A binder for this bacterial PRC-barrel domain-containing protein faces a mixed chemical problem. The site combines hydrophobic side chains from strands and a helix with charged residues, many of them on loops. Covering the former displaces water favorably, while burying the latter without a partner costs energy.

The target sequence is: MSDYKLDGNYLRDRRGIKIGRIDGKYIRDGKSTIVGRIDDKYIRDSHGIKIADFDGTYIKDKRGVKIGTIDDVHKSINGVGGISLVALWILFVR

The starting binder, a nanobody, is: QVQLVESGGGLVQAEGSLRLSCLVSGDYSDLAPMGWYRQAPGKQREFVARITYIGYARYADSVRGRFTISKDNSKKTLYLQMGSLQPEDTAVYYCRLKLTKAYWGQGTQVTVSS

Numbering runs sequentially along each chain rather than by an antibody scheme, and CDR1 to CDR3 are the nanobody's binding loops. All structures and outcomes here come from computation, not experiment. Each trial mutates the baseline, the best binder design so far, and is compared with it.

## Trial 1: Two CDR2 tyrosines

The first mutations are p.Tyr53Phe and p.Tyr56Leu. Binder Tyr53 rests against target Ile51, and Tyr56 against target Ile19 and Phe92. The variant ranks worse and is dropped. It has no reliable placement on the target, so contacts cannot say which change is responsible.

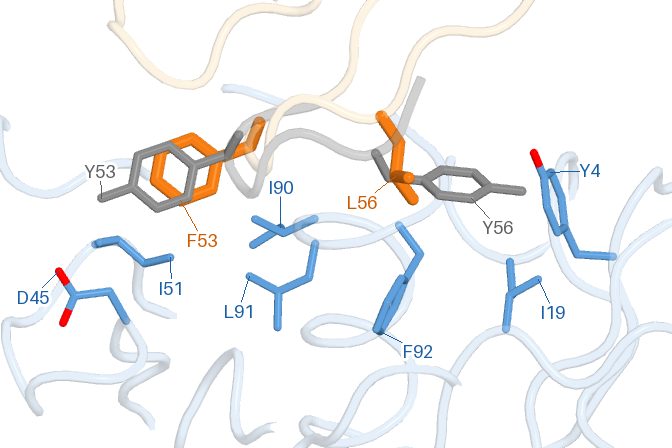
Mutations p.Tyr53Phe and p.Tyr56Leu, with old side chains in gray, new ones in orange, and target residues, including Ile19, Ile51 and Phe92, in blue. In every panel, a dashed line is a polar contact in that particular model; the text follows the consensus of the predictions, so the two can differ.

## Trial 2: Beside the target's last residue

This trial pairs p.Ala32Asp with p.Pro33Gly in CDR1. Ala32 only grazes the target's C-terminal Arg94, while Pro33 lies against it. The result is a large predicted gain, and both mutations enter the baseline.

Asp32 forms a salt bridge and a backbone hydrogen bond with target Arg94. Binder Lys98 gains a salt bridge to target Asp72 and a backbone hydrogen bond to Arg94, and binder Leu99 meets target Ile67, although binder Leu31 leaves target Ile51 and Asp61. A complementary charge and the removal of a rigid ring may together let CDR3 settle closer.

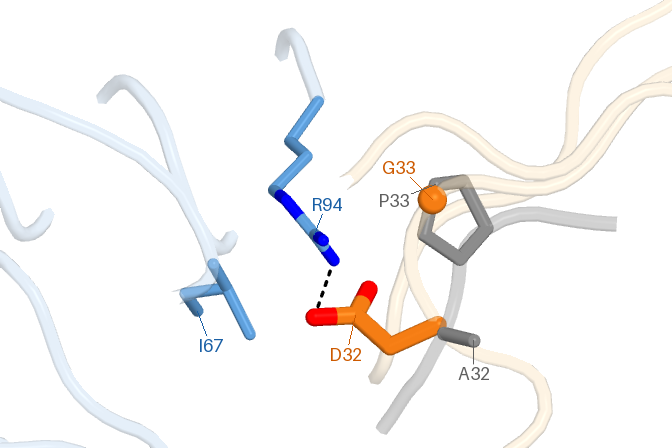
Mutations p.Ala32Asp and p.Pro33Gly with target Ile67 and Arg94.

## Trial 3: Aromatic rings at 33 and 51

Next come p.Gly33Tyr and p.Ile51Tyr, at binder positions in faint contact with target Arg94. This design ranks far lower, leaving the baseline unchanged. No dependable binding arrangement emerges, possibly because there is too little room for the rings.

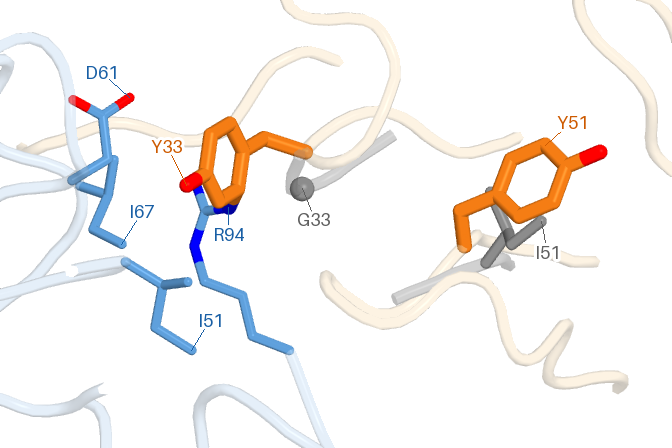
Mutations p.Gly33Tyr and p.Ile51Tyr with the target's Ile51, Asp61, Ile67 and Arg94.

## Trial 4: Smaller side chains in CDR2

Here p.Ile54Val accompanies p.Tyr56Leu. Ile54 contacts target Val35 and Leu91, while Tyr56 now only brushes target Ile19 and Phe92. The variant is expected to be a much stronger binder and becomes the baseline.

Val54 nestles among target Val35, Leu91 and Phe92, with a backbone-to-backbone hydrogen bond to Leu91, and Leu56 sits against target Ile19. Binder Arg50 gains a hydrogen bond to target Tyr4, though binder Asp32 loses its salt bridge. Trimming the side chains may let the loop seat more closely. Since p.Tyr56Leu is also part of the loss in trial 1, the residues that accompany it evidently matter.

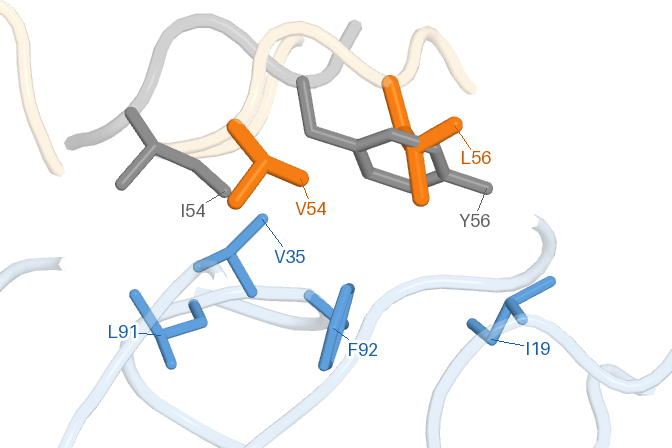
Mutations p.Ile54Val and p.Tyr56Leu with target Ile19, Val35, Leu91 and Phe92.

## Trial 5: One change in each loop

The mutations are p.Tyr28His, p.Tyr53Met and p.Lys98Pro. Tyr28 touches target Val65, Tyr53 lies against target Ile51 and Leu91, and Lys98 bonds with target Asp72 and Arg94. Together they bring a large predicted loss.

Met53 keeps its neighbors and adds target Ile90, but His28 leaves target Val65. Pro98 retains the backbone bond without the salt bridge, and binder Leu99 comes off target Ile67. These losses probably outweigh the added contacts.

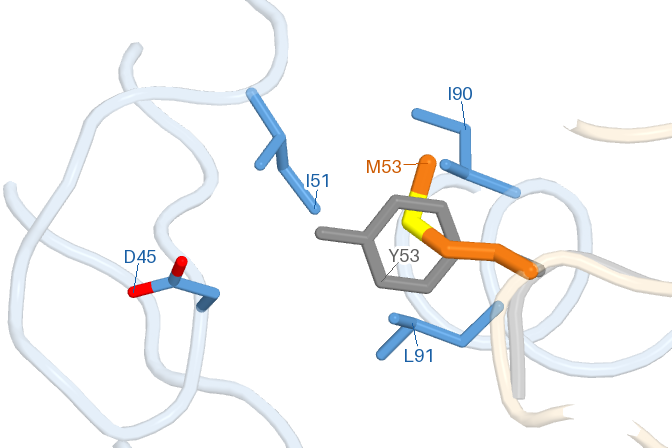
Mutation p.Tyr53Met with target Asp45, Ile51, Ile90 and Leu91.

## Trial 6: Positions 54 and 100

This trial combines p.Val54Ile with p.Thr100Gln. Val54 occupies the patch formed by target Val35, Leu91 and Phe92, and Thr100 touches target Lys66. The pair ranks far worse.

Gln100 still meets target Lys66, whereas Ile54 keeps the backbone bond but loses target Val35. Binder Asp32 also loses its bond to target Arg94, and binder Lys98 its salt bridge. The extra bulk at either position may disturb how the loops sit.

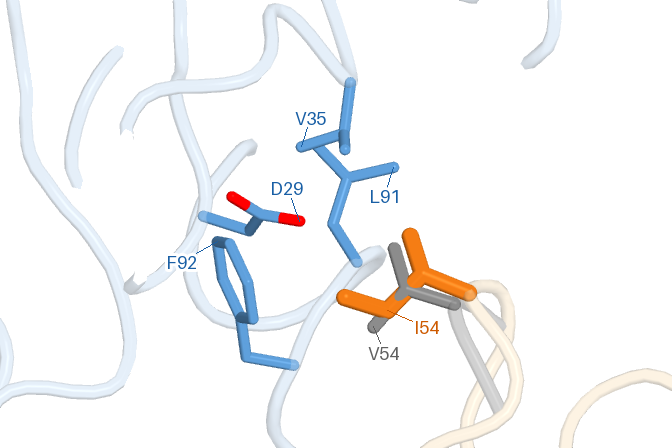
Mutation p.Val54Ile with target Asp29, Val35, Leu91 and Phe92.

## Trial 7: Glutamine, tryptophan and glycine

Now p.Tyr28Gln, p.Tyr53Trp and p.Lys98Gly replace the residues that contact, respectively, target Val65, target Ile51 and Leu91, and target Asp72 and Arg94. A much weaker binder is expected.

The nanobody shifts on the target, and neither Gln28 nor Gly98 finds a lasting partner. Trp53 moves to target Asp61, Ile67 and Arg94, while binder Asp30 and Asp32 form salt bridges with that arginine. The new contacts apparently cannot make up for the old arrangement.

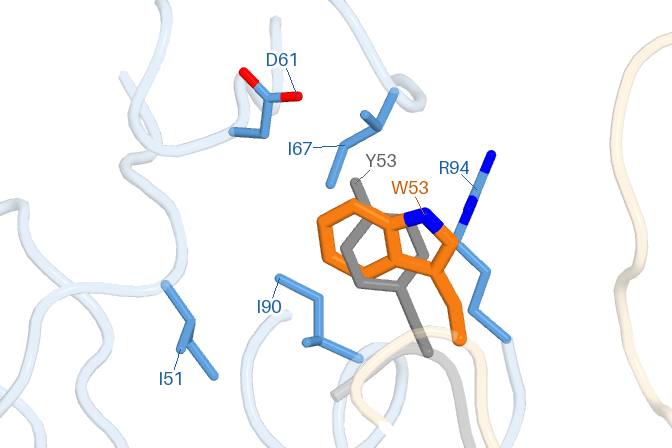
Mutation p.Tyr53Trp with target Ile51, Asp61, Ile67 and Arg94, the old binder overlaid on the new pose.

## Trial 8: One arginine out, another in

The next pair is p.Arg58Asn and p.Leu99Arg. Arg58 forms a salt bridge with target Asp3 but lies near the like-charged target Arg14, and Leu99 contacts target Ile67. The variant ranks lower.

Asn58 hydrogen-bonds to target Tyr4, and Arg99 lies along target Val65 and Ile67. Binder Asp27 and Asp30 gain salt bridges to target Arg63 and Lys62. However, binder Lys98 loses its bridge to target Asp72 and binder Asp32 its bond to target Arg94, which may matter more.

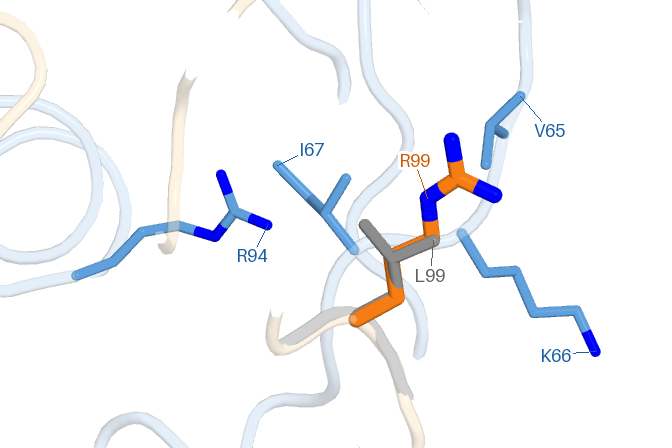
Mutation p.Leu99Arg with target Val65, Lys66, Ile67 and Arg94.

## Trial 9: Branched residues at 28 and 99

With p.Tyr28Ile and p.Leu99Val, the residues touching target Val65 and Ile67 give way to side chains that branch next to the backbone. The combination is predicted to be highly damaging.

Ile28 merely skims target Arg63, and Val99 makes a backbone hydrogen bond to target Arg94. Both original hydrophobic contacts vanish, perhaps because the replacements lack the reach. Binder Arg50 also loses its bond to target Tyr4.

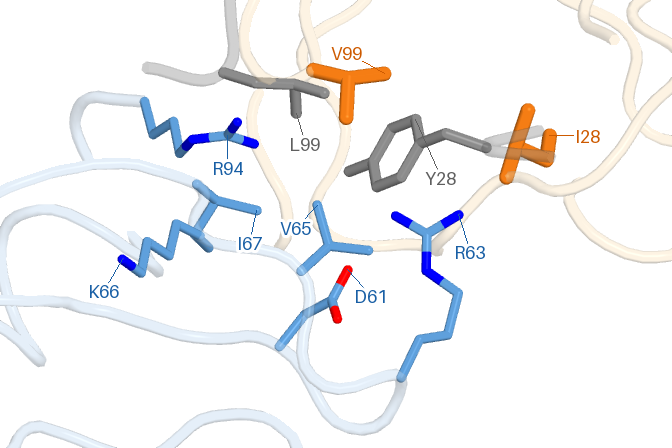
Mutations p.Leu99Val and p.Tyr28Ile with target Arg63, Val65, Ile67 and Arg94.

## Trial 10: Positive charges in CDR2

This trial introduces p.Thr52Arg and p.Leu56Lys. Thr52 sits against target Phe92 and Val93, and Leu56 against target Ile19. The design ranks far below the baseline.

Arg52 hydrogen-bonds to the backbone of target Phe92 but gives up the packing, Lys56 has no stable partner, and binder Arg50 loses target Tyr4. Long, charged side chains seem a poor match for this nonpolar surface.

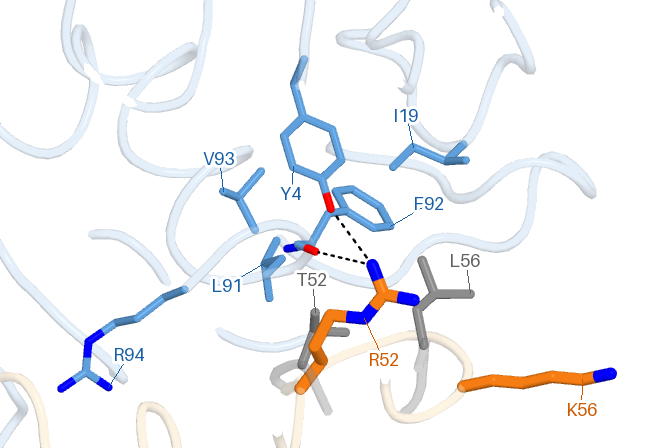
Mutations p.Thr52Arg and p.Leu56Lys with target Tyr4, Ile19, Phe92 and Val93.

## Trial 11: Positions 50, 53 and 99

Here p.Arg50Lys joins p.Tyr53Asp and p.Leu99Gln. Arg50 hydrogen-bonds to target Tyr4 and the backbone of Val93, Tyr53 covers target Ile51 and Leu91, and Leu99 meets target Ile67. The predicted loss is large. The complex is too uncertain to interpret, though placing polar groups against hydrophobic partners is a plausible cost.

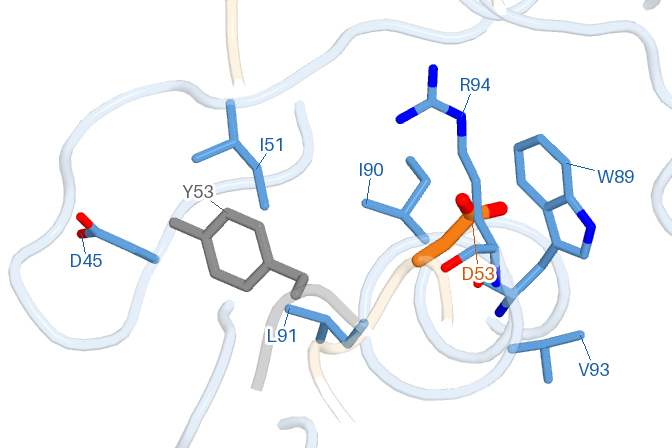
Mutation p.Tyr53Asp overlaid on the baseline pose, with target Asp45, Ile51, Ile90 and Leu91.

## Trial 12: The start of CDR2

The mutations p.Arg50Gln and p.Thr52Val alter the arginine that bonds to target Tyr4 and Val93 and the threonine beside target Phe92 and Val93. This variant ranks far worse, with no trustworthy docking. Glutamine may be too short to span arginine's partners, but the loss of threonine's hydroxyl could also contribute.

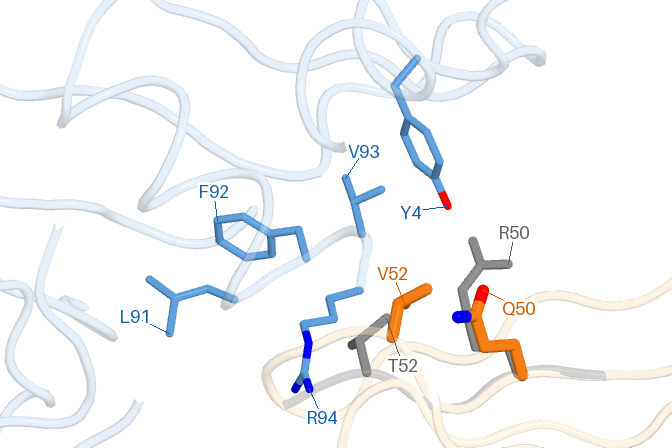
Mutations p.Thr52Val and p.Arg50Gln overlaid on the baseline pose, with target Tyr4, Phe92 and Val93.

## Trial 13: A proline and two valines

This trial brings together p.Ala57Pro, p.Arg58Val and p.Thr100Val. Ala57 has no consistent target contact, Arg58 pairs with target Asp3 close to target Arg14, and Thr100 touches target Lys66. The set is predicted to be advantageous, and all three mutations join the baseline.

Val100 contacts target Gly68 as well as Lys66, Val58 lightly brushes target Tyr4, and Pro57 remains without a partner. Binder Asp32 loses its backbone bond to target Arg94. Added packing, relief of charge repulsion and a stiffer loop could each help, but their effects cannot be separated.

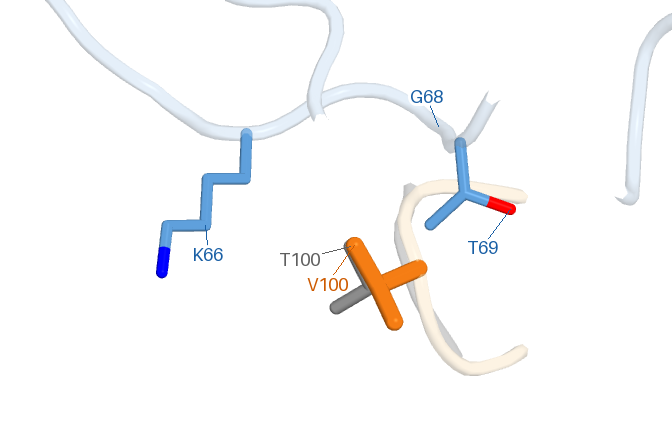
Mutation p.Thr100Val with target Lys66, Gly68 and Thr69.

## Trial 14: Serine and methionine

Next are p.Val54Ser and p.Leu99Met. Val54 lies among target Val35, Leu91 and Phe92, and Leu99 rests on target Ile67. The variant is expected to bind much more weakly.

Ser54 adds a hydrogen bond to the backbone of target Leu91 but loses target Val35. Met99 leaves target Ile67, and binder Tyr28 leaves target Val65. Extra hydrogen bonding seems not to repay the lost hydrophobic contact.

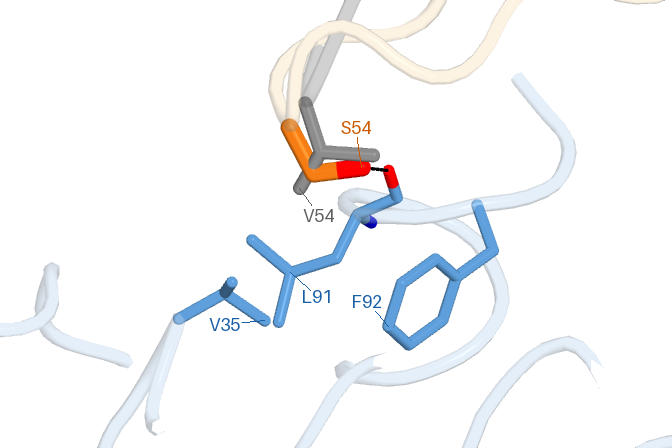
Mutation p.Val54Ser with target Val35, Leu91 and Phe92.

## Trial 15: The flanks of CDR2

The pair p.Ile51Leu and p.Val58Pro changes binder residues that only just reach target Arg94 and Tyr4, respectively. It ranks far lower, and its position on the target is unresolved. Such light contacts do not explain the result, so an effect on the loop's own shape is possible.

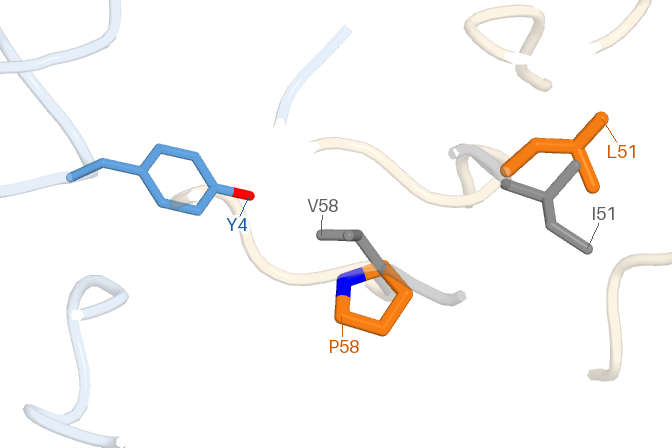
Mutations p.Ile51Leu and p.Val58Pro overlaid on the baseline pose, with target Tyr4.

## Trial 16: Positions 50, 54 and 100

This trial applies p.Arg50Ile, p.Val54Tyr and p.Val100Ile. Arg50 bonds to target Tyr4 and Val93, Val54 contacts target Val35, Leu91 and Phe92, and Val100 meets target Lys66 and Gly68. A large predicted loss follows, without a credible binding geometry. Isoleucine cannot make arginine's side-chain hydrogen bonds, and tyrosine may overfill the space at 54.

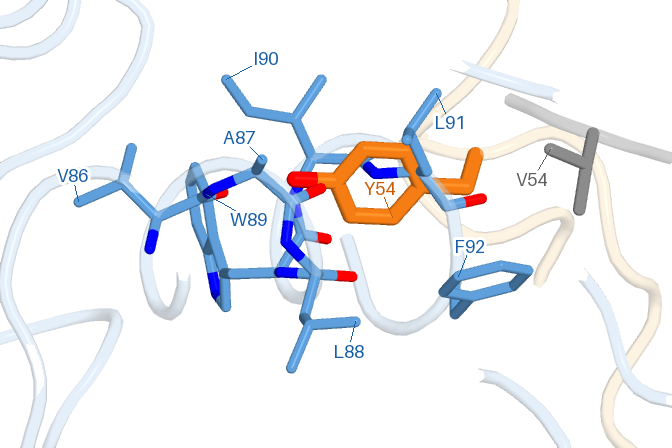
Mutation p.Val54Tyr overlaid on the baseline pose, with target residues Val86 through Phe92.

## Trial 17: CDR1 and position 58

The mutations are p.Ser29Tyr, p.Gly33Asp and p.Val58Leu. Ser29 has no regular partner, while Gly33 and Val58 graze target Arg94 and Tyr4. The design ranks far worse and cannot be placed with confidence. Although aspartate could attract target Arg94, the loop may depend on glycine's small size or flexibility.

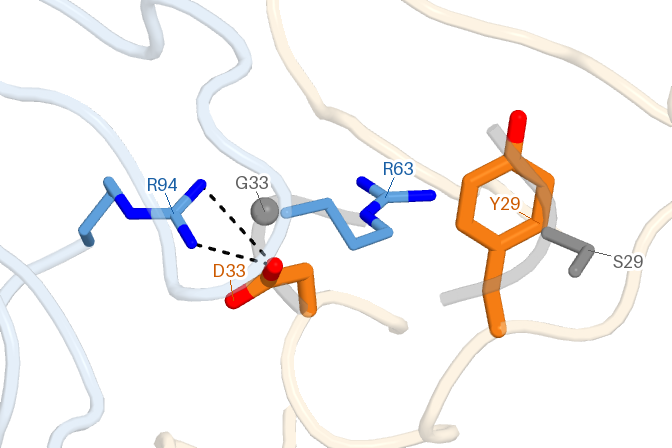
Mutations p.Gly33Asp and p.Ser29Tyr with target Arg63 and Arg94.

## Trial 18: Two tyrosines and an arginine

Here p.Tyr28Gly, p.Arg50Lys and p.Tyr53Leu come together. Tyr28 touches target Val65, Arg50 links target Tyr4 and Val93, and Tyr53 covers target Ile51 and Leu91. They are predicted to be severely damaging, and no clear orientation emerges. Removing two rings probably sacrifices packing, and lysine keeps arginine's charge without its hydrogen-bonding geometry.

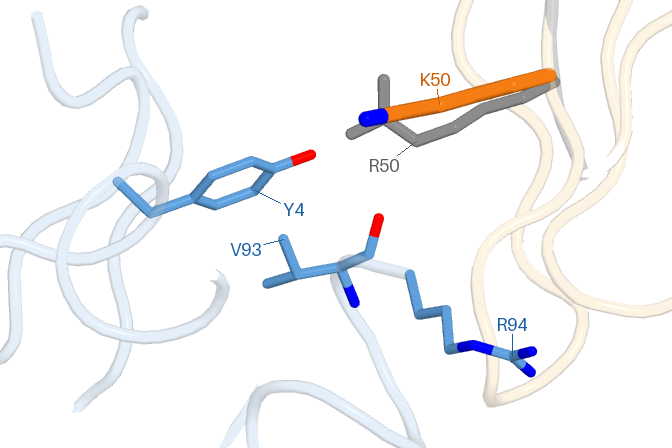
Mutation p.Arg50Lys overlaid on the baseline pose, with target Tyr4, Val93 and Arg94.

## Trial 19: Positions 33, 54 and 100

The mutations p.Gly33Pro, p.Val54Ile and p.Val100Thr restore starting residues. Gly33 skims target Arg94, Val54 contacts target Val35, Leu91 and Phe92, and Val100 touches target Lys66 and Gly68. The variant ranks far lower.

Pro33 leans on target Arg94 again, Ile54 keeps its neighbors but lacks the backbone bond to target Leu91, and Thr100 makes only faint contact. Binder Tyr28 and Thr52 lose target Val65 and Val93, suggesting a poorer fit across the loops.

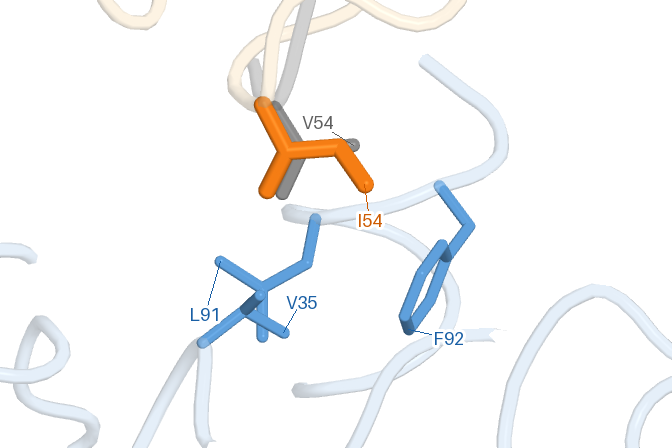
Mutation p.Val54Ile with target Val35, Leu91 and Phe92.

## The resulting design

The best design overall is the baseline from trial 13: QVQLVESGGGLVQAEGSLRLSCLVSGDYSDLDGMGWYRQAPGKQREFVARITYVGLPVYADSVRGRFTISKDNSKKTLYLQMGSLQPEDTAVYYCRLKLVKAYWGQGTQVTVSS

It carries p.Ala32Asp, p.Pro33Gly, p.Ile54Val, p.Tyr56Leu, p.Ala57Pro, p.Arg58Val and p.Thr100Val. It ranks far better than the starting nanobody, and its interface is predicted with confidence.

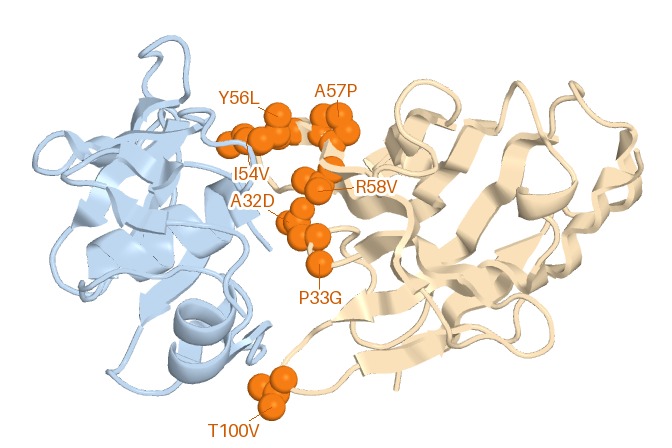
The whole final complex, with the target in pale blue, the binder in pale orange and side chains that differ from the start as orange spheres.

## What this target wants

Every trial changes several residues, so preferences at single positions are inferences. The predictions favor a largely hydrophobic CDR2: Thr52 against target Phe92 and Val93, Tyr53 over target Ile51 and Leu91, and Leu56 on target Ile19. At 54 they favor a compact valine, which both reaches target Val35 and makes a backbone bond to target Leu91. In the other loops, binder Tyr28, Leu99 and Val100 supply nonpolar contact along target Val65 to Gly68.

The favored polar anchors are binder Arg50, bonding to target Tyr4 and Val93, and binder Lys98, bonding to target Asp72 and Arg94. Glycine appears to suit binder position 33, while the value of binder Asp32 is less certain, since its bonds to target Arg94 do not persist.

The predictions argue against larger residues at 33, bulkier or polar residues at 54, charges on CDR2's hydrophobic face, and replacing either anchor. New hydrogen bonds or salt bridges are no assurance of a predicted gain when existing contacts are lost to make them.